The target was the putative pterin-4-alpha-carbinolamine dehydratase of Koribacter versatilis: MSKTLTDPELQTALGSLHGWAKNGIAIERKYEFKDFLEAMKFVNKVADAAEAAGHHPDIQIVYSRVTLQLTSHDSGGVTHRDIKMAGRLNEIHP

The starting binder was an antibody Fv: VH: QVQLVQSGAEVKKPGASVKVSCKASGYTTGVQTINWVRQATGQGLEWMGWIMIKFGLTGYAQKFQGRVTMTRNTSISTAYMELSSLRSEDTAVYYCARDRDGGQRYQQAYWGQGTTVTVSS VL: QSVLTQPPSVSAAPGQKVTISCSGSSSNIGRNYVSWYQQLPGTAPKLLIYDNNKRPSGIPDRFSGSKSGTSATLGITGLQTGDEADYYCGTYDSVTKEPGVFGGGTKLTVL

This is the structural model for those sequences.
């Protein structure tokens, strides 16, 4: 269980995380794909990265749109683990 | 292939500070956490803290709170560990180390060559 | 004094098997993944075992790991003189929230 980021730490980290924004106790990025198959290809890459790391986003799929949310539920907010995963997900889909 | 290359040996007097660098290269992800671990002569491994180079986030071992500062220069993929108010018991080899790609379980797969810091009068 | 307890030394002849124990508590080994490191004389540590029982690429299968309760074990079969090294277990501690809890180390001598 990791410590949650302070608001200044989170804002600094988000400055280096294209597409991610604070949403309540989570950070969130929304994606638009040309069709459902492309969305699912992306989701499967997310799944592979999450399994390798041992840290998983909440994944919402609505047809060709994907929303990813990262939070550390056992810490009650965003931790360095969420920031690291968001950075990895941005490497998968810039 | 991943490489962690550290700065050279240092000799310091008690009360001084030392700053050790660790340059990372050859990795498959730009998001990495550098851990700092030291080892006094004939002794075991002692974790000091971590820094995420991309984000500058840190976590320090309680023992070193107030004496250790970890920083980075993202453009050259380099992490730094500075230890202040040095004492003779800080004489050790200082290693930087890194988890497996994508790992968040603190299992250090890659290690720098070590930097010997000697604290003597 | 290390939170994780290892025997200070072990020895065996070439070709034999040894085990190295690592004893901890419910807040560390009991809840978290265990790693093992080999440190050859004059060198940096090298990851031997991760996630309790998995080997990184390039580590031969004569090295093995296991975990039961609050204890972990490194097994080495077919001992070679090149295996003389210090061996460390490592894990996370859920109470102190420190990722670098290491055992005190075990010196392996191959006689």
């Amino acid at each position: 269980m990791s410590k949650t980021l302070t608001d200044p730490e989170l804002q600094t980290a988000l400055g280096s995380l294209h597409g991610w924004a604070k949403n309540g106790i989570a950070i969130e990025r929304k994606y638009e794909f040309k069709d459902f198959l492309e969305a699912m290809k992306f989701v499967n890459k997310v799944a592979d990265a999450a399994e390798a790391a041992g840290h998983h986003p909440d994944i919402q799929i609505v047809y060709s749109r994907v929303t990813l949310q990262l939070t550390s539920h056992d810490s009650g907010g965003v931790t360095h683990r969420d920031i690291k995963m968001a950075g990895r997900l941005n490497e998968i889909h810039p | 292939q991943v490489q962690l290359v550290q700065s050279g040996a240092e000799v310091k007097k008690p009360g001084a500070s030392v700053k050790v660098s660790c340059k990372a290269s050859g990795y498959t992800t730009g998001v990495q956490t550098i851990n700092w671990v030291r080892q006094a002569t004939g002794q075991g491994l002692e974790w000091m803290g971590w820094i995420m180079i991309k984000f500058g986030l840190t976590g320090y071992a309680q023992k070193f709170q107030g004496r250790v500062t970890m920083t980075r220069n993202t453009s050259i993929s380099t992490a730094y560990m500075e230890l202040s108010s040095l004492r003779s018991e800080d004489t050790a080899v200082y290693y930087c180390a890194r988890d497996r790609d994508g790992g968040q379980r603190y299992q250090q797969a890659y290690w720098g060559q070590g930097t010997t810091v000697t604290v003597s009068s | 004094q290390s939170v994780l307890t290892q025997p200070p030394s072990v020895s065996a002849a070439p070709g034999q098997k040894v085990t190295i124990s690592c004893s901890g508590s419910s807040s560390n080994i009991g809840r978290n993944y265990v790693s093992w490191y080999q440190q050859l004389p004059g060198t940096a540590p090298k990851l031997l075992i991760y996630d309790n029982n998995k080997r990184p690429s390039g580590i031969p299968d004569r090295f093995s790991g296991s975990k039961s309760g609050t204890s972990a074990t490194l097994g080495i079969t077919g001992l070679q003189t090149g295996d003389e090294a210090d061996y460390y277990c490592g894990t996370y501690d859920s109470v102190t929230k420190e990722p670098g809890v290491f055992g005190g180390g075990t010196k392996l001598t191959v006689l």

Heavy- and light-chain residues carry the prefixes H: and L:, target residues carry none, and numbering is sequential along each chain. All structures and outcomes here were computed, and none was measured in an assay.

The site comprised the target's N-terminal region, the stretch around Ala53, and a helix bearing His80, Arg81, Ile83, Lys84 and Glu91. All three heavy-chain binding loops met this helix. H:Phe55 lay against Ala13, Ser16, Leu17 and Ile83, while the light chain reached Met1.

## Variant 1

H:Trp50 to Thr was combined with L:Lys97 to Val. The tryptophan had rested against His80, and the lysine against Met1. Upon these replacements, the complex was predicted to form far less readily, and the starting design remained the parent. The binder could not be placed reliably. Losing the large ring beside His80 was a plausible cause, but the two effects could not be separated.

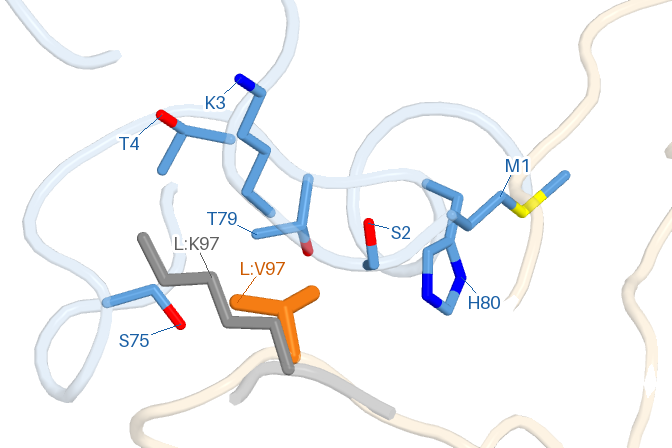
L:Lys97 to Val near Met1, Ser2 and His80, with the parent superimposed, the old side chain gray, the new one orange and target residues blue. Each close-up shows one of several predicted models, with close polar atoms joined by dashes; the description keeps to bonds found in a majority of the models.

## Variant 2

H:Leu57 to Trp accompanied L:Lys97 to Arg. The leucine had touched Leu5, Glu9, His80 and Ile83, and the lysine Met1. Predicted binding dropped sharply, and the parent was kept. No dependable binding geometry emerged. Tryptophan may have been too bulky for the leucine's niche, although the arginine could also have contributed.

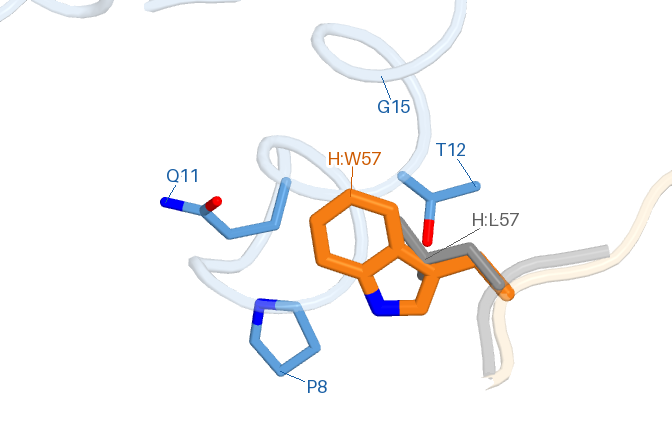
H:Leu57 to Trp near Pro8, Gln11, Thr12 and Gly15, with the parent superimposed.

## Variant 3

H:Val31 to Trp altered a residue lying against Lys84 and Gly87. The replacement was expected to weaken the complex greatly and was dropped. The binder's position became uncertain. Glycine lets a neighbour approach a helix closely, and the space that suited valine probably could not hold an indole ring.

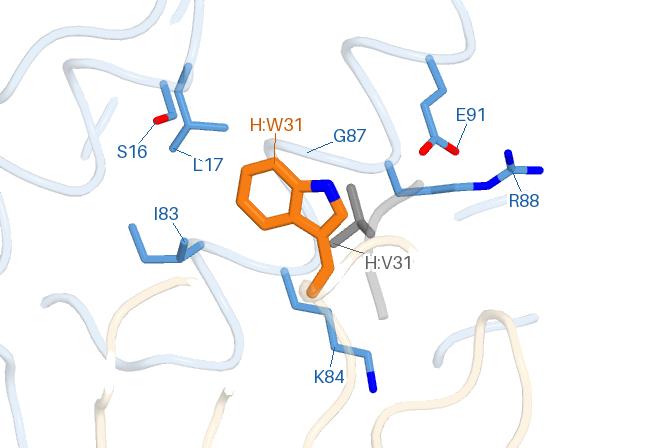
H:Val31 to Trp near Ile83, Lys84, Gly87 and Arg88.

## Variant 4

H:Thr29 to Ser changed a hydrogen-bond partner of Glu91. Predicted affinity increased, and this variant became the parent. Serine kept the bond, so the contacts did not explain the gain. Without threonine's methyl group, the hydroxyl may have oriented more freely.

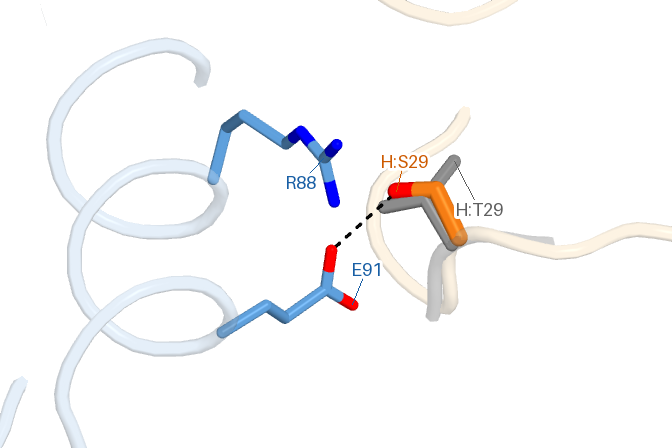
H:Thr29 to Ser beside Arg88 and Glu91.

## Variant 5

H:Thr33 to Gln lengthened a side chain that had hydrogen-bonded to Lys84. Upon this replacement, the modelled complex formed slightly more readily, and glutamine was carried forward. It bonded to the same lysine, perhaps reaching the amino group at a more comfortable angle.

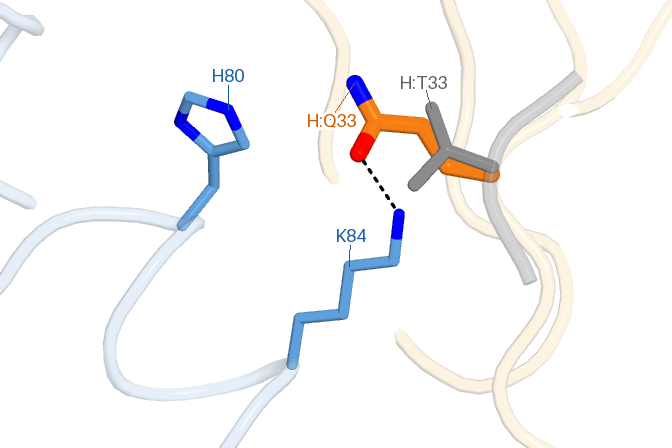
H:Thr33 to Gln beside His80 and Lys84.

## Variant 6

L:Tyr92 to His replaced a residue that, in the current parent, hydrogen-bonded to the backbone of Met1. Computed binding stayed about level, and tyrosine was retained. Histidine made no persistent target contact, and the contacts of H:Gln33 with Lys84 and L:Lys97 with Met1 lapsed. New hydrogen bonds, from H:Ser29 to Arg88 and between the backbones of L:Ser94 and Met1, may have compensated.

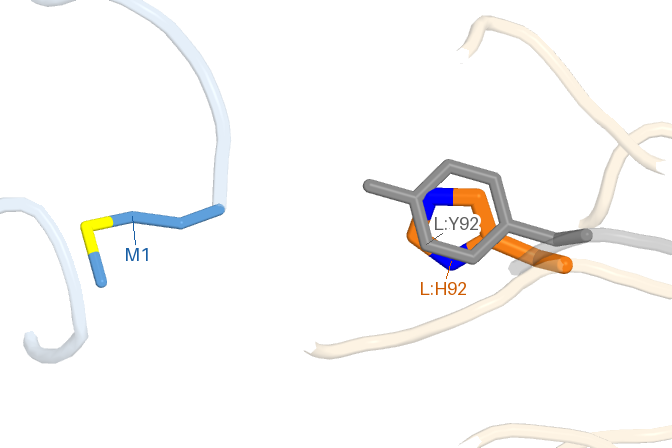
L:Tyr92 to His beside Met1.

## Variant 7

H:Gly103 to Phe added a ring where the backbone had hydrogen-bonded to Lys84. The replacement was expected to leave the strength of the complex essentially unchanged, so the parent stood. The backbone bond survived, and the ring settled against Ala52. H:Arg105 gained a bond to that alanine's backbone, while H:Gln104 lost contact with His55 and H:Gln33 its bond to Lys84. There appeared to be room for bulk here, but little reward.

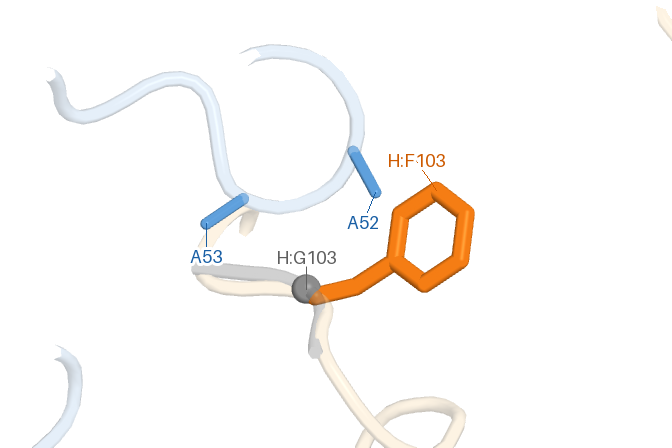
H:Gly103 to Phe beside Ala52 and Ala53.

## Variant 8

H:Met52 to Leu was paired with H:Gly103 to Ser. Methionine had contacted His80 and Lys84, and the glycine backbone had bonded to Lys84. Modelled affinity increased relative to the parent, and both replacements were kept. Leucine lay against Lys84 alone, while serine only grazed Ala52, Ala53 and Lys84. These sparser contacts did not account for the gain. Either residue, being less flexible than its predecessor, might have lowered the cost of ordering the interface.

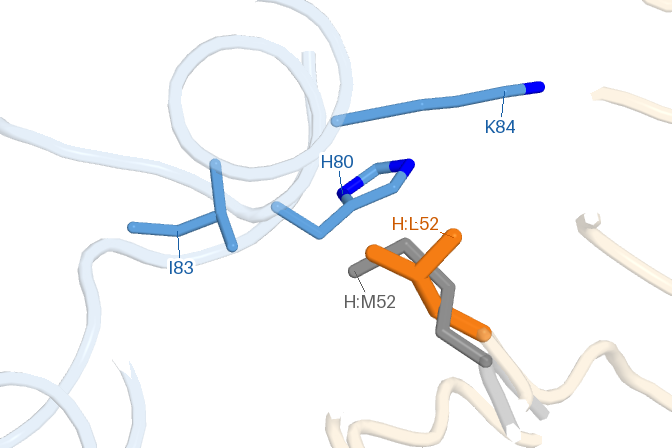
H:Met52 to Leu beside His80, Ile83 and Lys84.

## Variant 9

H:Ser29 to Glu exchanged the hydroxyl bonded to Glu91 for a carboxylate. Upon this replacement, the complex was predicted to form less readily, and serine stayed. Glutamate made a salt bridge with Lys84 in place of the Glu91 bond. The new ion pair apparently did not repay the lost bond and the likely repulsion from Glu91.

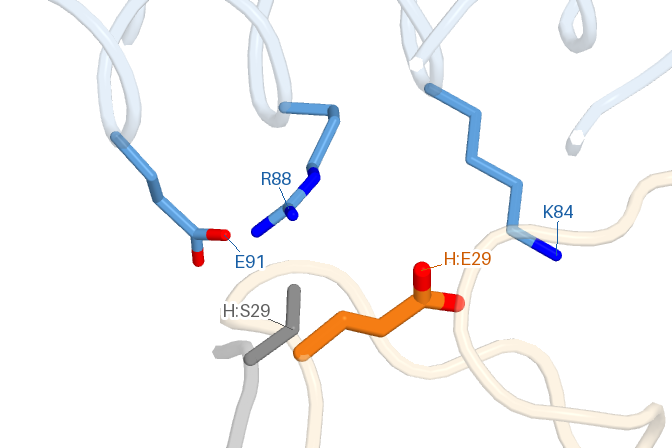
H:Ser29 to Glu near Lys84, Arg88 and Glu91.

## Variant 10

H:Val31 to Asp came with H:Trp50 to Tyr. Valine had touched Lys84 and Gly87, and tryptophan His80. Predicted binding held roughly level, and neither was adopted. Aspartate merely brushed Lys84 and Glu91, whereas tyrosine both lay against His80 and hydrogen-bonded to it. The H:Thr58 backbone also gained a bond to Lys3. Both replacements may have been harmless, or a gain from one may have masked a loss from the other.

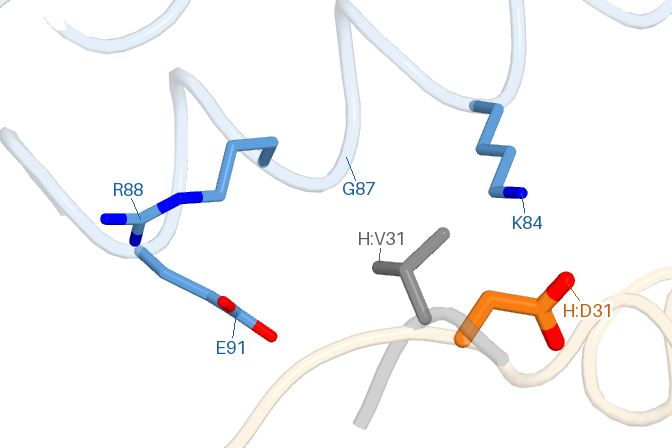
H:Val31 to Asp near Lys84, Gly87, Arg88 and Glu91.

## Variant 11

This variant combined H:Gln33 to Glu, H:Gln107 to Tyr and L:Lys97 to Asp. H:Gln33 had leaned on and bonded to Lys84, H:Gln107 had lacked a lasting target contact, and L:Lys97 had touched Met1. The set was expected to leave the complex about as stable as before and was not kept.

Glutamate formed a salt bridge with Lys84 and a hydrogen bond to His80, while tyrosine found no steady partner. Aspartate touched Met1 and bonded to Ser2 and the backbones of Ser2 and Lys3. Losses elsewhere, including the bonds from H:Gly102 to Ala53 and H:Tyr106 to His80, may have cancelled these gains.

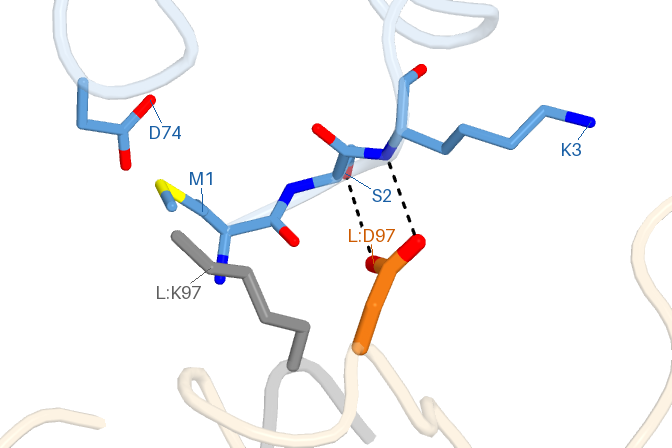
L:Lys97 to Asp near Met1, Ser2, Lys3 and Asp74.

## Variant 12

H:Gln33 to Glu and H:Leu52 to Phe changed two residues lying against Lys84, the glutamine also hydrogen-bonding to it. Predicted affinity decreased relative to the parent, which was retained. Glutamate again formed the salt bridge, and phenylalanine contacted His80 and Lys84. However, H:Val31 lost contact with Lys84 and H:Leu57 with His80, suggesting that the pair disturbed the neighbouring packing.

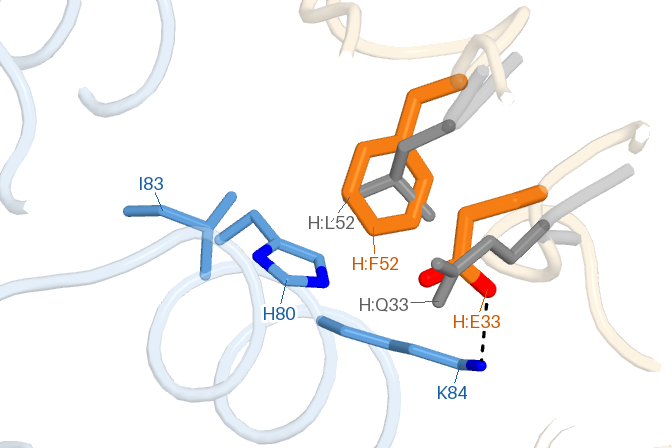
H:Leu52 to Phe and H:Gln33 to Glu beside His80, Ile83 and Lys84.

## Variant 13

H:Leu52 to Phe was next made alone, at the same contact with Lys84. The modelled complex formed about as readily as the parent's, and leucine stayed. The ring reached His80 and Lys84, while H:Val31 traded Lys84 for Arg88. Since phenylalanine alone was tolerated, the loss in variant 12 probably arose from H:Glu33, either by itself or in combination with the ring.

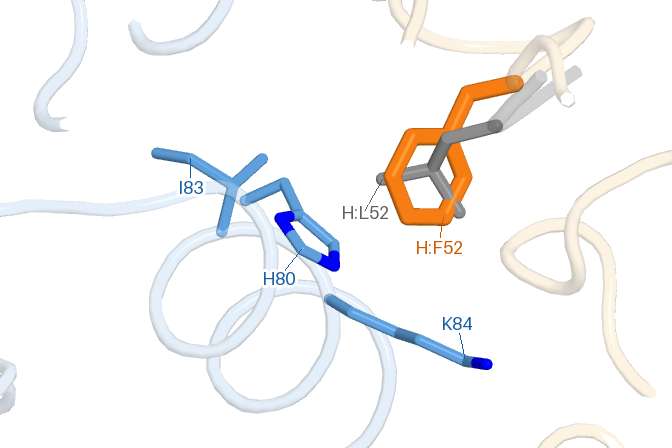
H:Leu52 to Phe beside His80, Ile83 and Lys84.

## Variant 14

H:Leu52 to Gln was joined by H:Gln104 to Leu. H:Leu52 had touched Lys84, while H:Gln104 had nestled among Ala53, Arg81 and Lys84, bonding to the backbones of the first two. Given these replacements, computed binding fell steeply, and both were discarded. No trustworthy arrangement of the complex was found. Leucine lacks the hydrogen-bonding amide of H:Gln104, a plausible cause, though added polarity at H:52 could also have mattered.

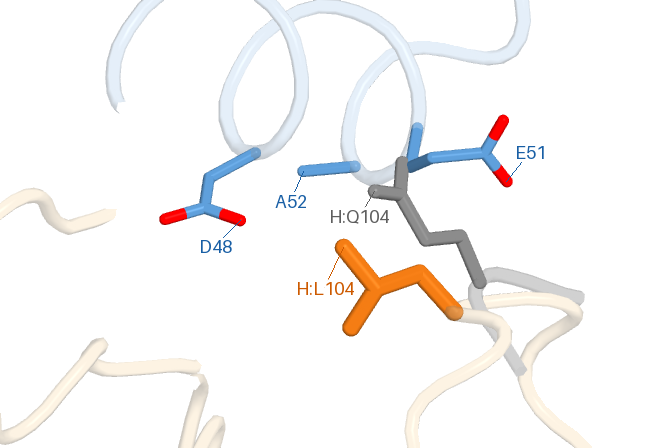
H:Gln104 to Leu near Asp48, Glu51 and Ala52, with the parent superimposed.

## Variant 15

H:Arg105 to Ile replaced a side chain that had hydrogen-bonded to the backbone of Glu51. The replacement was expected to weaken the complex severely, so arginine remained. Isoleucine lay elsewhere, against His80, Arg81 and Lys84. Meanwhile H:Gln104 lost its packing and backbone bond with Ala53, and H:Gln33 its bond to Lys84. Arginine had probably helped hold the third heavy-chain loop in register, a role that a short nonpolar side chain could not fill.

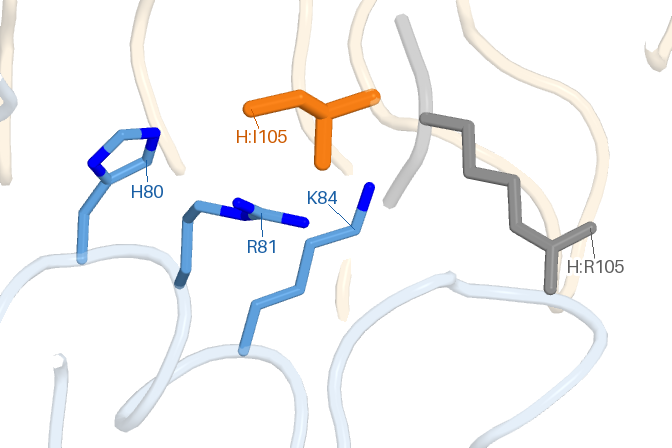
H:Arg105 to Ile near His80, Arg81 and Lys84, with the parent superimposed.

## Variant 16

H:Gly30 to Thr, H:Asp101 to Glu and L:Lys97 to Asp were made together. The glycine backbone had bonded to Glu91, H:Asp101 had made no regular target contact, and the lysine had touched Met1. Predicted affinity increased, and all three were carried forward.

Threonine kept the backbone bond to Glu91 and added one through its hydroxyl, while H:Glu101 had no steady target partner. L:Asp97 rested against Met1 and Ser2 and bonded to Ser2, and the backbones of L:Ser94 and Met1 paired. The new bonds in either region could have helped, but no replacement was isolated.

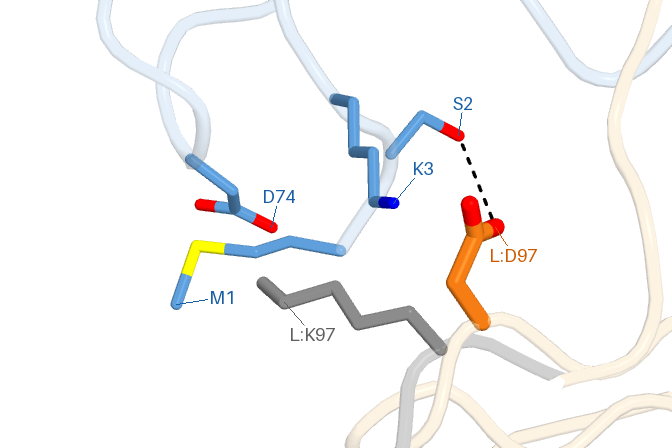
L:Lys97 to Asp beside Met1, Ser2, Lys3 and Asp74.

## What the predictions favored

Variant 16 was the best design overall, with a confidently modelled interface and predicted binding far better than that of the start: VH: QVQLVQSGAEVKKPGASVKVSCKASGYTSTVQQINWVRQATGQGLEWMGWILIKFGLTGYAQKFQGRVTMTRNTSISTAYMELSSLRSEDTAVYYCARDREGSQRYQQAYWGQGTTVTVSS VL: QSVLTQPPSVSAAPGQKVTISCSGSSSNIGRNYVSWYQQLPGTAPKLLIYDNNKRPSGIPDRFSGSKSGTSATLGITGLQTGDEADYYCGTYDSVTDEPGVFGGGTKLTVL

It differed from the start by H:Ser29, H:Thr30, H:Gln33, H:Leu52, H:Glu101, H:Ser103 and L:Asp97.

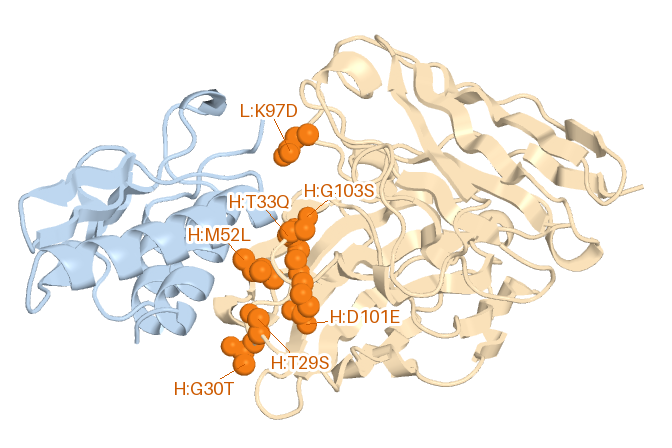
The whole final complex, with the target pale blue, the binder pale orange and side chains that differ from the start as orange spheres.

The predictions favored a binder that surrounded Lys84 with compact nonpolar residues, H:Val31 and H:Leu52, and neutral amides, H:Gln33 and H:Gln104. Glu91 was best met by small hydroxyl side chains at H:29 and H:30. An aromatic ring at H:50 and a hydrogen bond from H:Tyr106 engaged His80, while H:Phe55 and H:Leu57 covered the nonpolar surface around Ile83, although H:Phe55 and H:Tyr106 were never varied. At the edges, the favored design had a long hydrogen-bond donor, H:Arg105, reaching the Glu51 backbone, and a short acceptor, L:Asp97, beside Ser2.

The clearest things to avoid were tryptophan at H:31, isoleucine at H:105 and, less severely, glutamate at H:29. Paired replacements also cast doubt on removing the ring at H:50, enlarging H:Leu57 or making H:Gln104 nonpolar. Phenylalanine was tolerated at H:52 and H:103 without benefit, and no variant that added a salt bridge to Lys84 improved predicted binding.